# Fitting an antibody Fv to a YfcL family protein

We start with an antibody Fv that sits on a largely helical surface of its target, a YfcL family protein. Every structure and outcome we discuss is a computed prediction, and none has been tested in the laboratory.

Here is the target: MGSSMDFDQLVEQLETVFDEAVVSGTDDELFASGYLRGHFDLVVAQLEMAGETQPENIMPALREAVHKTRHELSPADQAHINNVIDKLALKATNGNAA

And here is the starting design: VH: QVQLVQSGAEVKKPGASVKVSCKASGYTFTDYFLHWVRQAPGQGLEWMGYIIPLGGMTSYHQNFKDRVTMTRDTSISTAYMELSRLRSDDTAVYYCARQKEMKPRRYHLDIWGQGTTVTVSS VL: DIVMSQSPSSLSASVGDRVTITCKSSQSLSLSSLASHLLAWYQQKPGKSPKLLIYWASTRASGVPDRFSGSGSGTDFTLTISSLQPEDFATYYCQQDFGIVTFGQGTKLEIK

Computed backbone of the complex, before any changes:
């Protein structure tokens, strides 16, 4: 019996991070999570279309997508976004751990 | 040329579900986010959520998350919005709308469907 | 919850008038520069779907006449119609995105 998540299961788990921000986040956390949710949704779609649906592909693709657009963000917003990325990464690591 | 055409008006009883369709033409359906917005009689616009037709990912407004399902069929360039456990205050015109840019957080809606009137009455 | 408040709720004006509609966010100016650029204005005529007028606070959408202009940043935004035409009688909505898409309650512009 394996405890690691497949691609779709990990996507569902990562979505809980965004859901929590909507319910209980500060305004800065809500903005950062909304910004990341759009990138996350697009990254997942792109990975599926490319047939690259290994769970471990999600976080690197998300980090790359955000990195490419970082210049449109203030340093404070980048920090808030990085905090949410860290929460996502932690969830992804725990989701893949036995 | 670029257009979104929605299904016809619906009359429903409380507790039922409704499924509204939105067919895209004149552009590449999978290149744009598609949003759903409703408007109760005499009221303003209320955002419900979006779907990314590429891959089918969705994001719902908290008020609808437990009752709304957004789907699509890319083979016929059609999106769907289903709202369950209908109440009388769900009476509204439901619009699908295309996001102008294929970028996160650029939710400017440049092409709108004609709207679908859903009436919920006992 | 973030609220977009429009002022006035309604107004009457004559053809040729200069009209100003404002939109104010309930959220303080802890907003990022990206958030301040995400404001749009829509026009809706009775029985019709909304039409995008202005995006990024001040950029006119394709086909929108020069008499429509948008300005503002932070929490305070303005739509101006410099010389009102008969076809401009409609309801106008602002829209901003702070993690969720939020519309103002609308401003109904009626002919005097």
């Amino acid at each position: 019996m394996g405890s690691s998540m497949d691609f779709d299961q990990l996507v569902e788990q990562l979505e809980t991070v965004f859901d929590e921000a909507v319910v209980s986040g500060t305004d800065d956390e809500l903005f950062a999570s909304g910004y990341l949710r759009g990138h996350f949704d697009l990254v997942v779609a792109q990975l599926e279309m490319a047939g690259e649906t290994q769970p471990e592909n999600i976080m690197p693709a998300l980090r790359e997508a955000v990195h490419k657009t970082r210049h449109e963000l203030s340093p404070a917003d980048q920090a808030h976004i990085n905090n949410v990325i860290d929460k996502l990464a932690l969830k992804a690591t725990n989701g893949n751990a036995a | 040329q670029v257009q979104l055409v929605q299904s016809g008006a619906e009359v429903k009883k409380p507790g039922a579900s409704v499924k509204v369709s939105c067919k895209a033409s004149g552009y590449t359906f999978t290149d744009y986010f598609l949003h759903w917005v409703r408007q109760a009689p005499g009221q303003g616009l209320e955002w419900m959520g979006y779907i990314i037709p590429l891959g089918g990912m969705t994001s719902y407004h908290q008020n609808f998350k437990d009752r709304v399902t957004m789907t699509r069929d890319t083979s016929i360039s059609t999106a769907y919005m289903e709202l369950s456990r209908l109440r009388s205050d769900d009476t509204a015109v439901y619009y699908c709308a295309r996001q102008k840019e294929m970028k996160p957080r650029r939710y400017h809606l440049d092409i709108w469907g004609q709207g679908t009137t859903v009436t919920v009455s006992s | 919850d973030i609220v977009m408040s429009q002022s006035p709720s309604s107004l009457s004006a004559s053809v040729g008038d200069r009209v100003t509609i404002t939109c104010k966010s309930s959220q303080s100016l802890s907003l990022s520069s990206l958030a301040s650029h995400l404001l749009a204005w829509y026009q809706q005529k009775p029985g019709k779907s909304p039409k995008l007028l202005i995006y990024w606070a001040s950029t006119r959408a394709s086909g929108v006449p020069d008499r429509f202009s948008g300005s503002g940043s932070g929490t305070d935004f303005t739509l101006t119609i410099s010389s009102l035409q008969p076809e401009d009688f409609a309801t106008y909505y602002c829209q901003q995105d702070f993690g969720i898409v939020t519309f103002g309650q609308g401003t109904k512009l009626e002919i005097k």

Binder residues carry H: for the heavy chain or L: for the light chain, while target residues have no prefix. Numbering runs sequentially along each chain.

The CDR-H2 loop gathers around Asp41. H:Tyr50 hydrogen-bonds to it, H:Ile52 rests against it, and H:Met57 covers both it and Val44. Nearby, H:Leu54 meets Met49, and the backbone of H:Thr58 bonds to Arg37. From the framework, H:Gln62 touches Val22 and H:Lys65 forms a salt bridge with Asp19.

In CDR-H3, H:Pro104 lies over Gly38 and His39, H:Arg105 runs along Phe31 and Tyr35, and H:Arg106 pairs with Glu72. CDR-L1 also settles on Phe31 and Tyr35, and reaches Asp27 and Asp77.

Each round mutates the running best, which at the outset is this design.

## Round 1: H:P104T and L:S30N

With H:P104T in CDR-H3 and L:S30N in CDR-L1, predicted binding is down against the running best. The proline ring covers Gly38 and His39, whereas L:Ser30 has no lasting partner. The variant cannot be placed reliably, so its contacts are unknown. We may suspect the lost ring, but we cannot separate the mutations, and neither is kept.

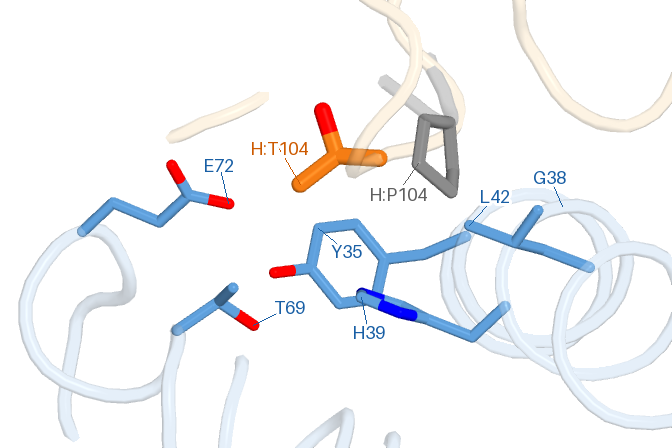
H:P104T near Gly38, His39 and Leu42, with the old side chain in gray, the new one in orange and target residues in blue. Only one of the repeated predictions is pictured each time, with dashes for its possible hydrogen bonds; a bond that most other predictions lack is treated as absent in the text.

## Round 2: H:P104T and L:G99M

The predicted effect of pairing H:P104T with L:G99M is negative. L:Gly99, in CDR-L3, only grazes Leu30 and Gly34, and methionine needs much more room. Again there is no dependable structure to inspect. The shared threonine adds to our suspicion without settling the matter, and we stay with the starting design.

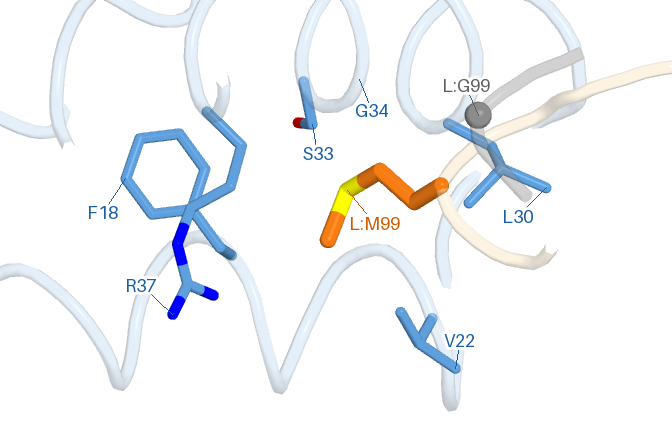
L:G99M beside target residues Leu30, Ser33 and Gly34.

## Round 3: H:F33W

With H:F33W in CDR-H1, modelled target engagement is reduced relative to the running best. The phenylalanine just reaches Gly38 and Leu42. Tryptophan's larger ring could fill that gap or crowd it, but the variant's placement is too uncertain for contacts to explain the result. The running best is unchanged.

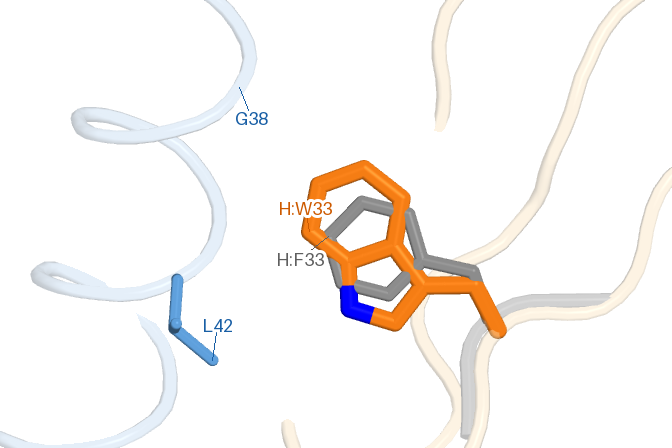
H:F33W laid onto the earlier design's pose, beside Gly38 and Leu42.

## Round 4: L:Q27N

The L:Q27N variant is predicted to bind more strongly than the running best. In CDR-L1, glutamine leans on Asp27, while asparagine, one methylene shorter, hardly reaches it. Further along the loop, L:Leu34 gains contact with Glu72, so the benefit may come from how the whole loop settles. We carry L:Q27N forward.

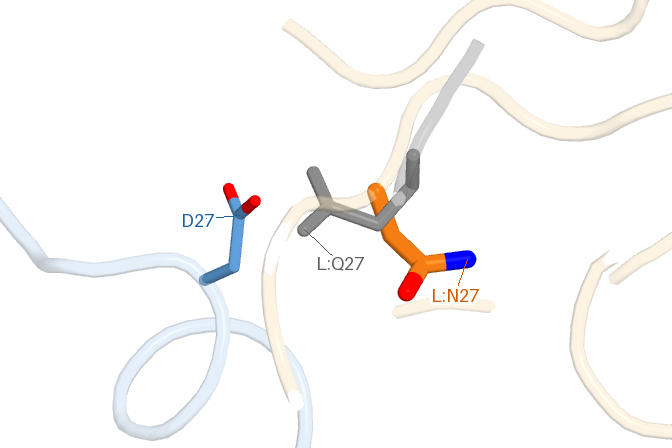
L:Q27N next to the target's Asp27.

## Round 5: L:S32K

For L:S32K, computed binding is essentially unaltered. This CDR-L1 serine hydrogen-bonds to Asp77. Lysine instead lies against Phe31 and forms a salt bridge with Asp28, while L:Ser33 takes over the bond to Asp77. Exposed salt bridges compete with water, which may be why this one adds little. We keep the serine.

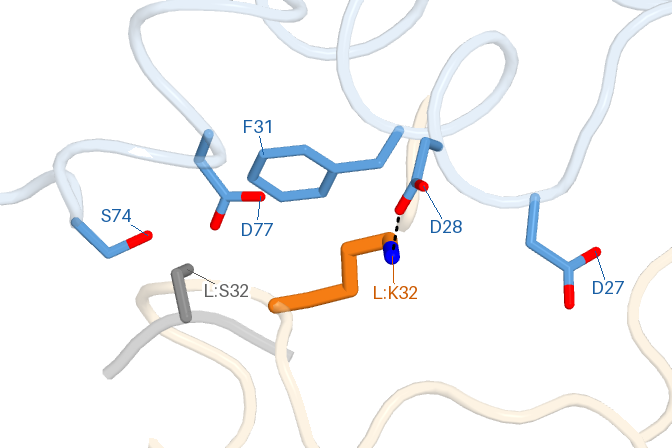
L:S32K among Asp28, Phe31 and Asp77.

## Round 6: L:S28K

Put simply, L:S28K is expected to leave the binder sticking about as before. This CDR-L1 serine bonds to Asp27 through both backbone and side chain. Lysine preserves only the backbone bond, and L:Leu34 picks up Leu73. Loss and gain may offset each other, and the mutation is set aside.

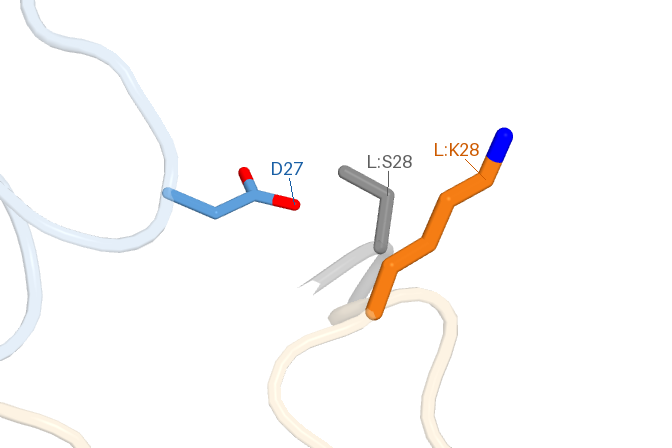
L:S28K alongside Asp27.

## Round 7: L:S32Q

With L:S32Q on the binder, predicted binding is flat against the running best. Glutamine gives up the bond to Asp77 and finds no stable replacement, but L:Ser33 steps in again. That compensation could explain why both lysine and glutamine are tolerated here. Serine stays.

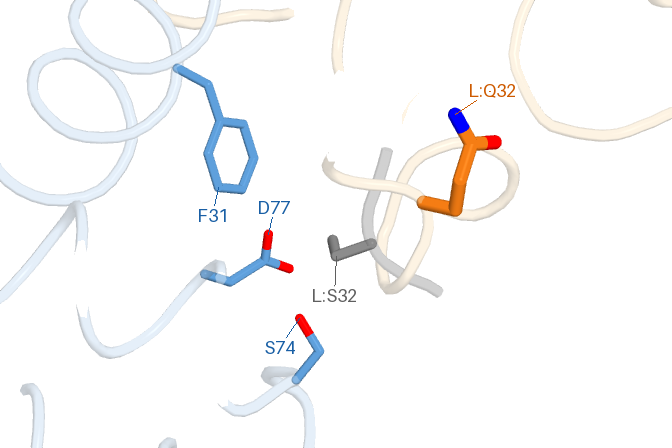
L:S32Q with Phe31, Ser74 and Asp77.

## Round 8: H:Y50K

The effect of H:Y50K on predicted binding is strongly negative. We remove the CDR-H2 tyrosine that bonds to Asp41, and no trustworthy pose emerges. Lysine might seem a natural partner for aspartate, but a flexible, charged chain apparently cannot replace a hydroxyl held on a rigid ring. We retain tyrosine.

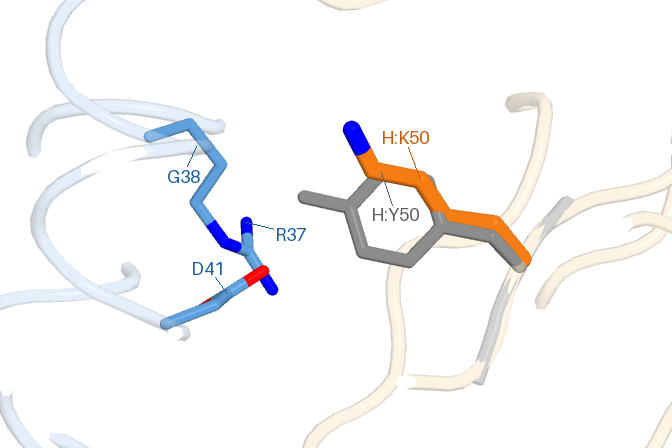
H:Y50K laid onto the earlier design's pose, near Arg37, Gly38 and Asp41.

## Round 9: H:Y50W and L:F98M

With H:Y50W and L:F98M together, modelled engagement is greatly reduced. Tryptophan lacks the hydroxyl that serves Asp41, and methionine replaces a CDR-L3 ring resting on Phe31. The new arrangement is uncertain, and either mutation or both could be responsible. Neither goes forward.

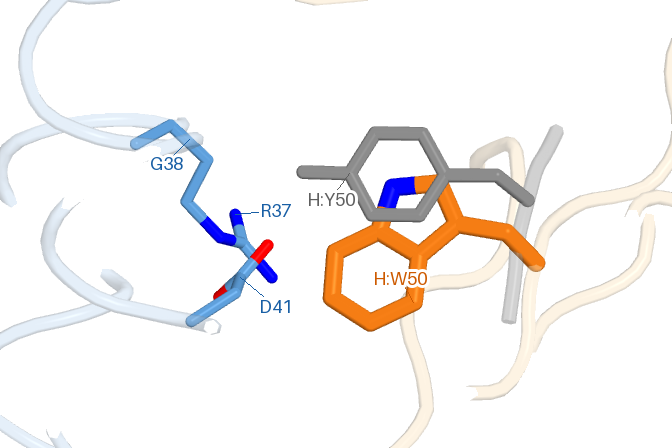
H:Y50W beside Arg37, Gly38 and Asp41.

## Round 10: H:M57Y

The H:M57Y variant is predicted to bind less strongly than the running best. Tyrosine keeps methionine's contacts with Asp41 and Val44, adds Ala45, and hydrogen-bonds to Glu15 and Asp41. L:Ile100 also reaches Val22. However, the neighbouring H:Thr58 loses its backbone bond to Arg37. Perhaps accommodating the ring shifts CDR-H2 at a cost the added contacts cannot repay. Methionine remains.

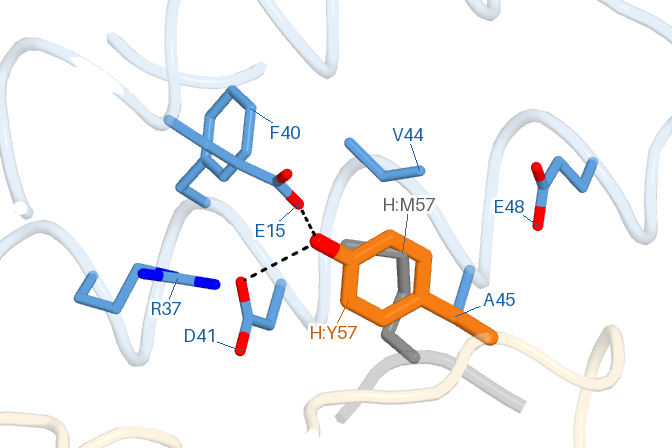
H:M57Y among Glu15, Arg37, Asp41, Val44 and Ala45.

## Round 11: H:Y50F

For H:Y50F, computed binding is far weaker. Phenylalanine keeps the ring and removes only the hydroxyl that bonds to Asp41, yet the binder no longer finds a well-defined pose. This is our cleanest evidence that the hydrogen bond matters, and tyrosine stays.

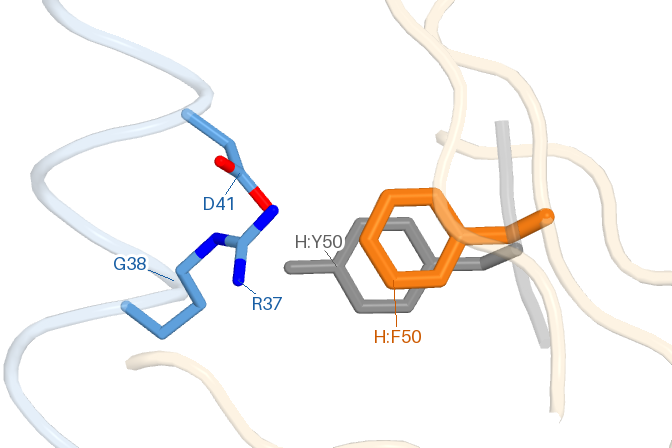
H:Y50F with Arg37, Gly38 and Asp41.

## Round 12: L:G99N

In plain terms, L:G99N is expected to make little difference to how tightly the binder sticks. Where glycine only skims the surface, asparagine nestles against Leu30 and bonds to its backbone and to the target's Ser33. H:Pro104 gains Leu42, but L:Ser32 loses its bond to Asp77. The exchange seems roughly even, and we keep glycine.

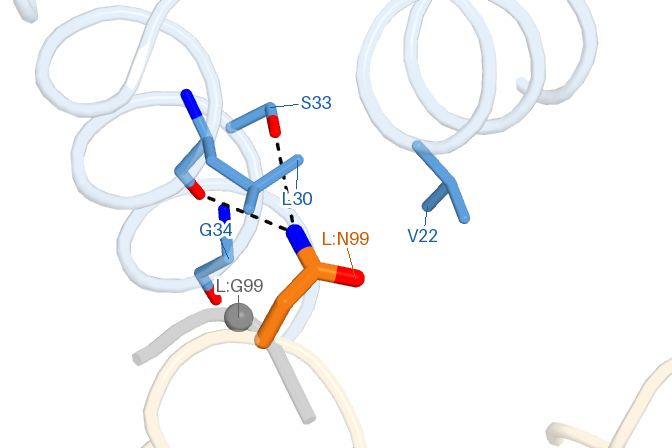
L:G99N near target residues Leu30, Ser33 and Gly34.

## Round 13: H:F33W and H:L54G

With H:F33W and H:L54G on the binder, predicted binding is sharply up against the running best. Tryptophan sits firmly on Gly38 and Leu42, which phenylalanine only brushes. Since Gly38 has no side chain, it leaves room for a broad ring against the helix. In CDR-H2, H:Gly54 largely releases Met49, while H:Met57 gains Ala45; H:Pro104 also gains Leu42.

Recall that H:F33W alone lowers predicted binding in the starting design. Removing the leucine may let the heavy chain settle around the larger ring. But H:L54G is not tested alone, and L:Q27N is now present too, so we credit the pair and carry both forward.

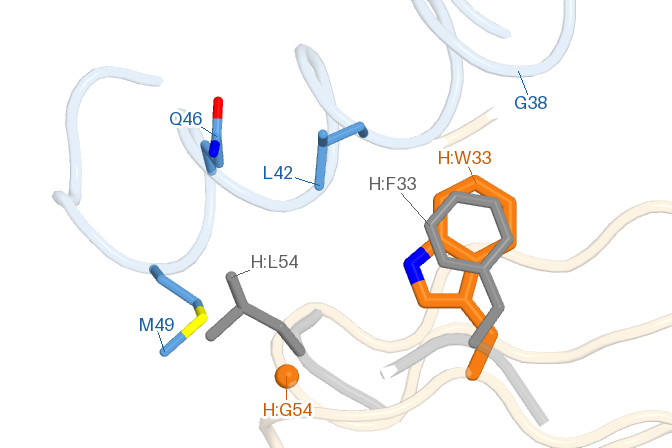
H:F33W and H:L54G with Gly38, Leu42, Gln46 and Met49.

## Round 14: H:M57L

The predicted effect of H:M57L is strongly negative. Leucine still touches Asp41 and Val44 but misses Ala45. Tyrosine reaches Ala45 and also fares worse, so that contact is unlikely to be the whole story. Together they suggest that methionine's long, unbranched chain follows this helix particularly well. We keep it.

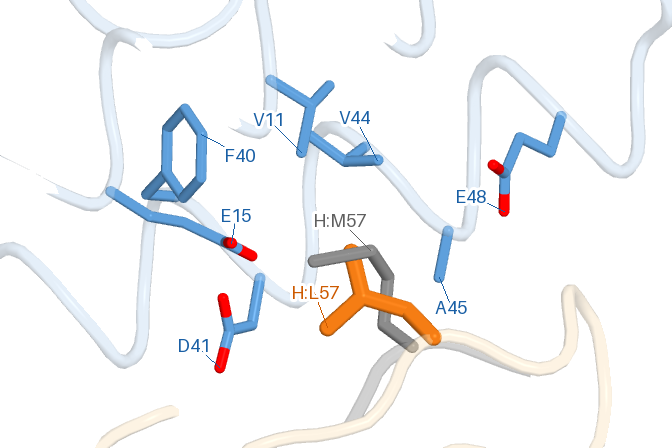
H:M57L beside Asp41, Val44 and Ala45.

## Round 15: H:P104S

Under H:P104S, modelled engagement falls far below the running best. Proline spans Gly38, His39 and Leu42, whereas serine manages only a glancing contact with His39. L:Leu34 gains Leu73, evidently without making up the difference. Proline probably supplies both a nonpolar surface and loop rigidity, which also fits the threonine rounds. It stays.

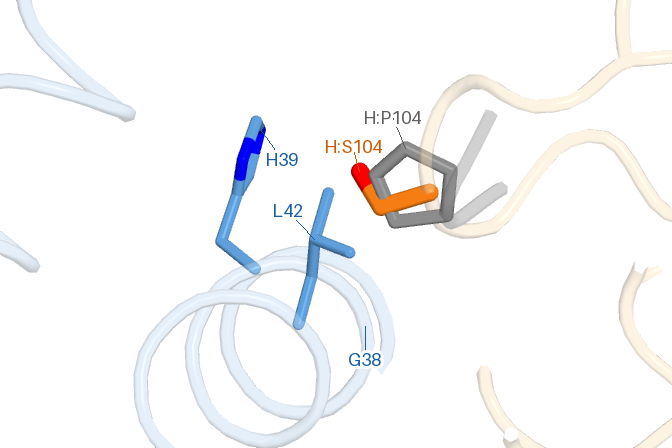
H:P104S next to Gly38, His39 and Leu42.

## Round 16: H:R105N

The H:R105N variant is predicted to bind more strongly than the running best. At this stage the CDR-H3 arginine lies along Gly34 and Tyr35 and bonds to the Gly34 backbone. Asparagine stays against Tyr35 and bonds to that residue's backbone instead.

The light chain adjusts too. L:Leu34 leaves Phe31 and forms a backbone-to-backbone bond with Glu72, while L:Ser28 loses its side-chain bond to Asp27. A compact amide may suit this spot because it has less flexibility to surrender on binding. We carry H:R105N forward.

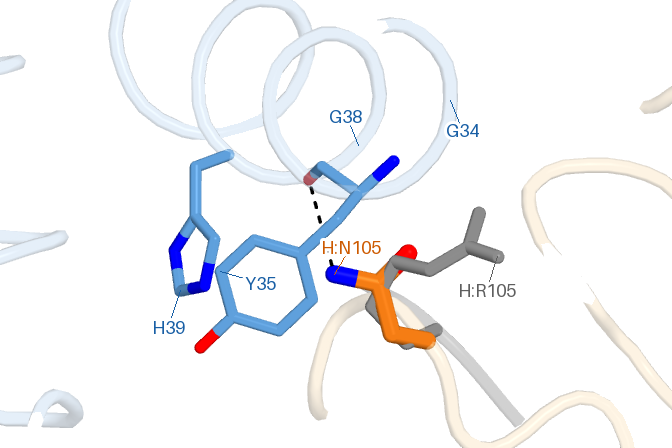
H:R105N with Gly34, Tyr35, Gly38 and His39.

## Round 17: L:L29N

For L:L29N, computed binding is about the same. The CDR-L1 leucine rests on Asp28; asparagine hydrogen-bonds to Asp28 and Asp77 and touches Phe31. Meanwhile, the backbone bond between L:Leu34 and Glu72 disappears, possibly cancelling the gain. Leucine remains.

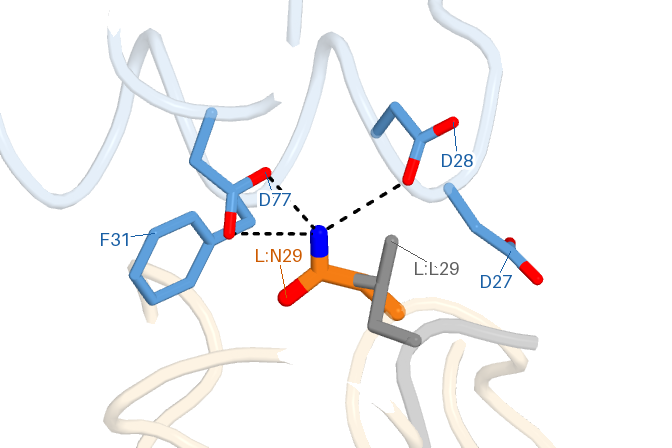
L:L29N among Asp27, Asp28, Phe31 and Asp77.

## Round 18: H:S59P and L:L31Q

Put simply, H:S59P with L:L31Q is expected to make the binder stick far less tightly. In CDR-H2, serine lightly touches Arg37 and Asp41, and proline presses on Asp41. In CDR-L1, glutamine loses leucine's faint contact with Ser74.

Elsewhere, H:Met57 loses Ala45, H:Thr58 loses its bond to Arg37, and L:Leu34 trades its Glu72 backbone bond for contact with Phe31. Proline may distort the adjacent backbone, although we cannot isolate its share. Neither mutation is kept.

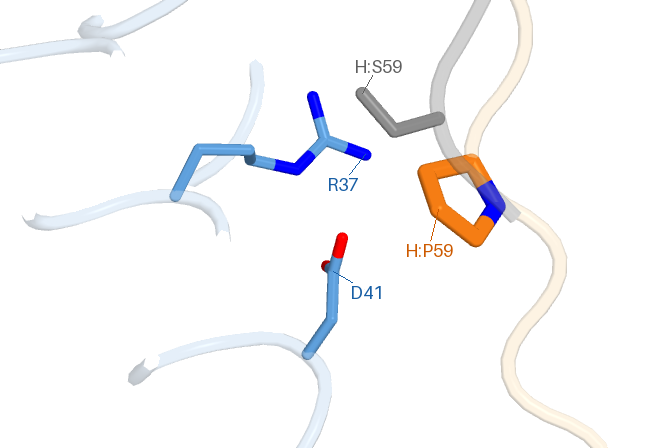
H:S59P beside Arg37 and Asp41.

## The design with L:Q27N, H:F33W, H:L54G and H:R105N

Our overall best carries these four mutations and is predicted to bind far better than the start, with a confidently modelled interface.

Here is its sequence: VH: QVQLVQSGAEVKKPGASVKVSCKASGYTFTDYWLHWVRQAPGQGLEWMGYIIPGGGMTSYHQNFKDRVTMTRDTSISTAYMELSRLRSDDTAVYYCARQKEMKPNRYHLDIWGQGTTVTVSS VL: DIVMSQSPSSLSASVGDRVTITCKSSNSLSLSSLASHLLAWYQQKPGKSPKLLIYWASTRASGVPDRFSGSGSGTDFTLTISSLQPEDFATYYCQQDFGIVTFGQGTKLEIK

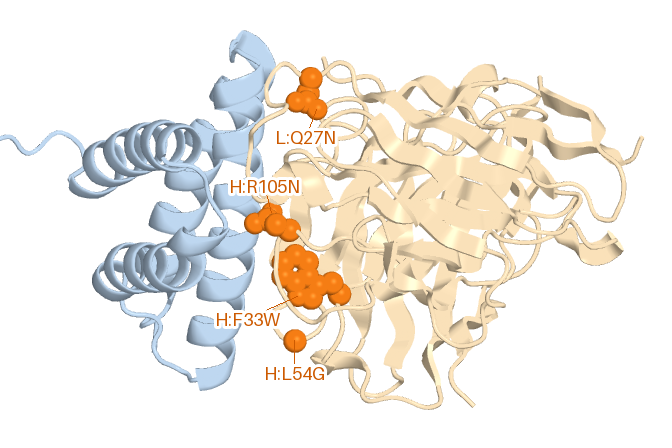
The whole final complex, with the target in pale blue, the binder in pale orange and the side chains that differ from the start as orange spheres.

So what does this target want? The predictions favor a close fit along the helix from Tyr35 to Ala45. That means a tyrosine hydroxyl at H:50 for Asp41, a flexible methionine at H:57 across Asp41, Val44 and Ala45, and a proline at H:104 over Gly38, His39 and Leu42. They favor tryptophan at H:33 when it comes with glycine at H:54, and the shorter asparagine at both H:105 and L:27.

They argue against replacing H:Tyr50, putting leucine or tyrosine at H:57, or swapping H:Pro104 for a small polar residue. The H:Thr58 backbone bond to Arg37 also looks worth protecting. Adding lysines or hydrogen bonds at the light-chain positions tried here brings no clear predicted gain, so weigh each new contact against what the rest of the interface gives up.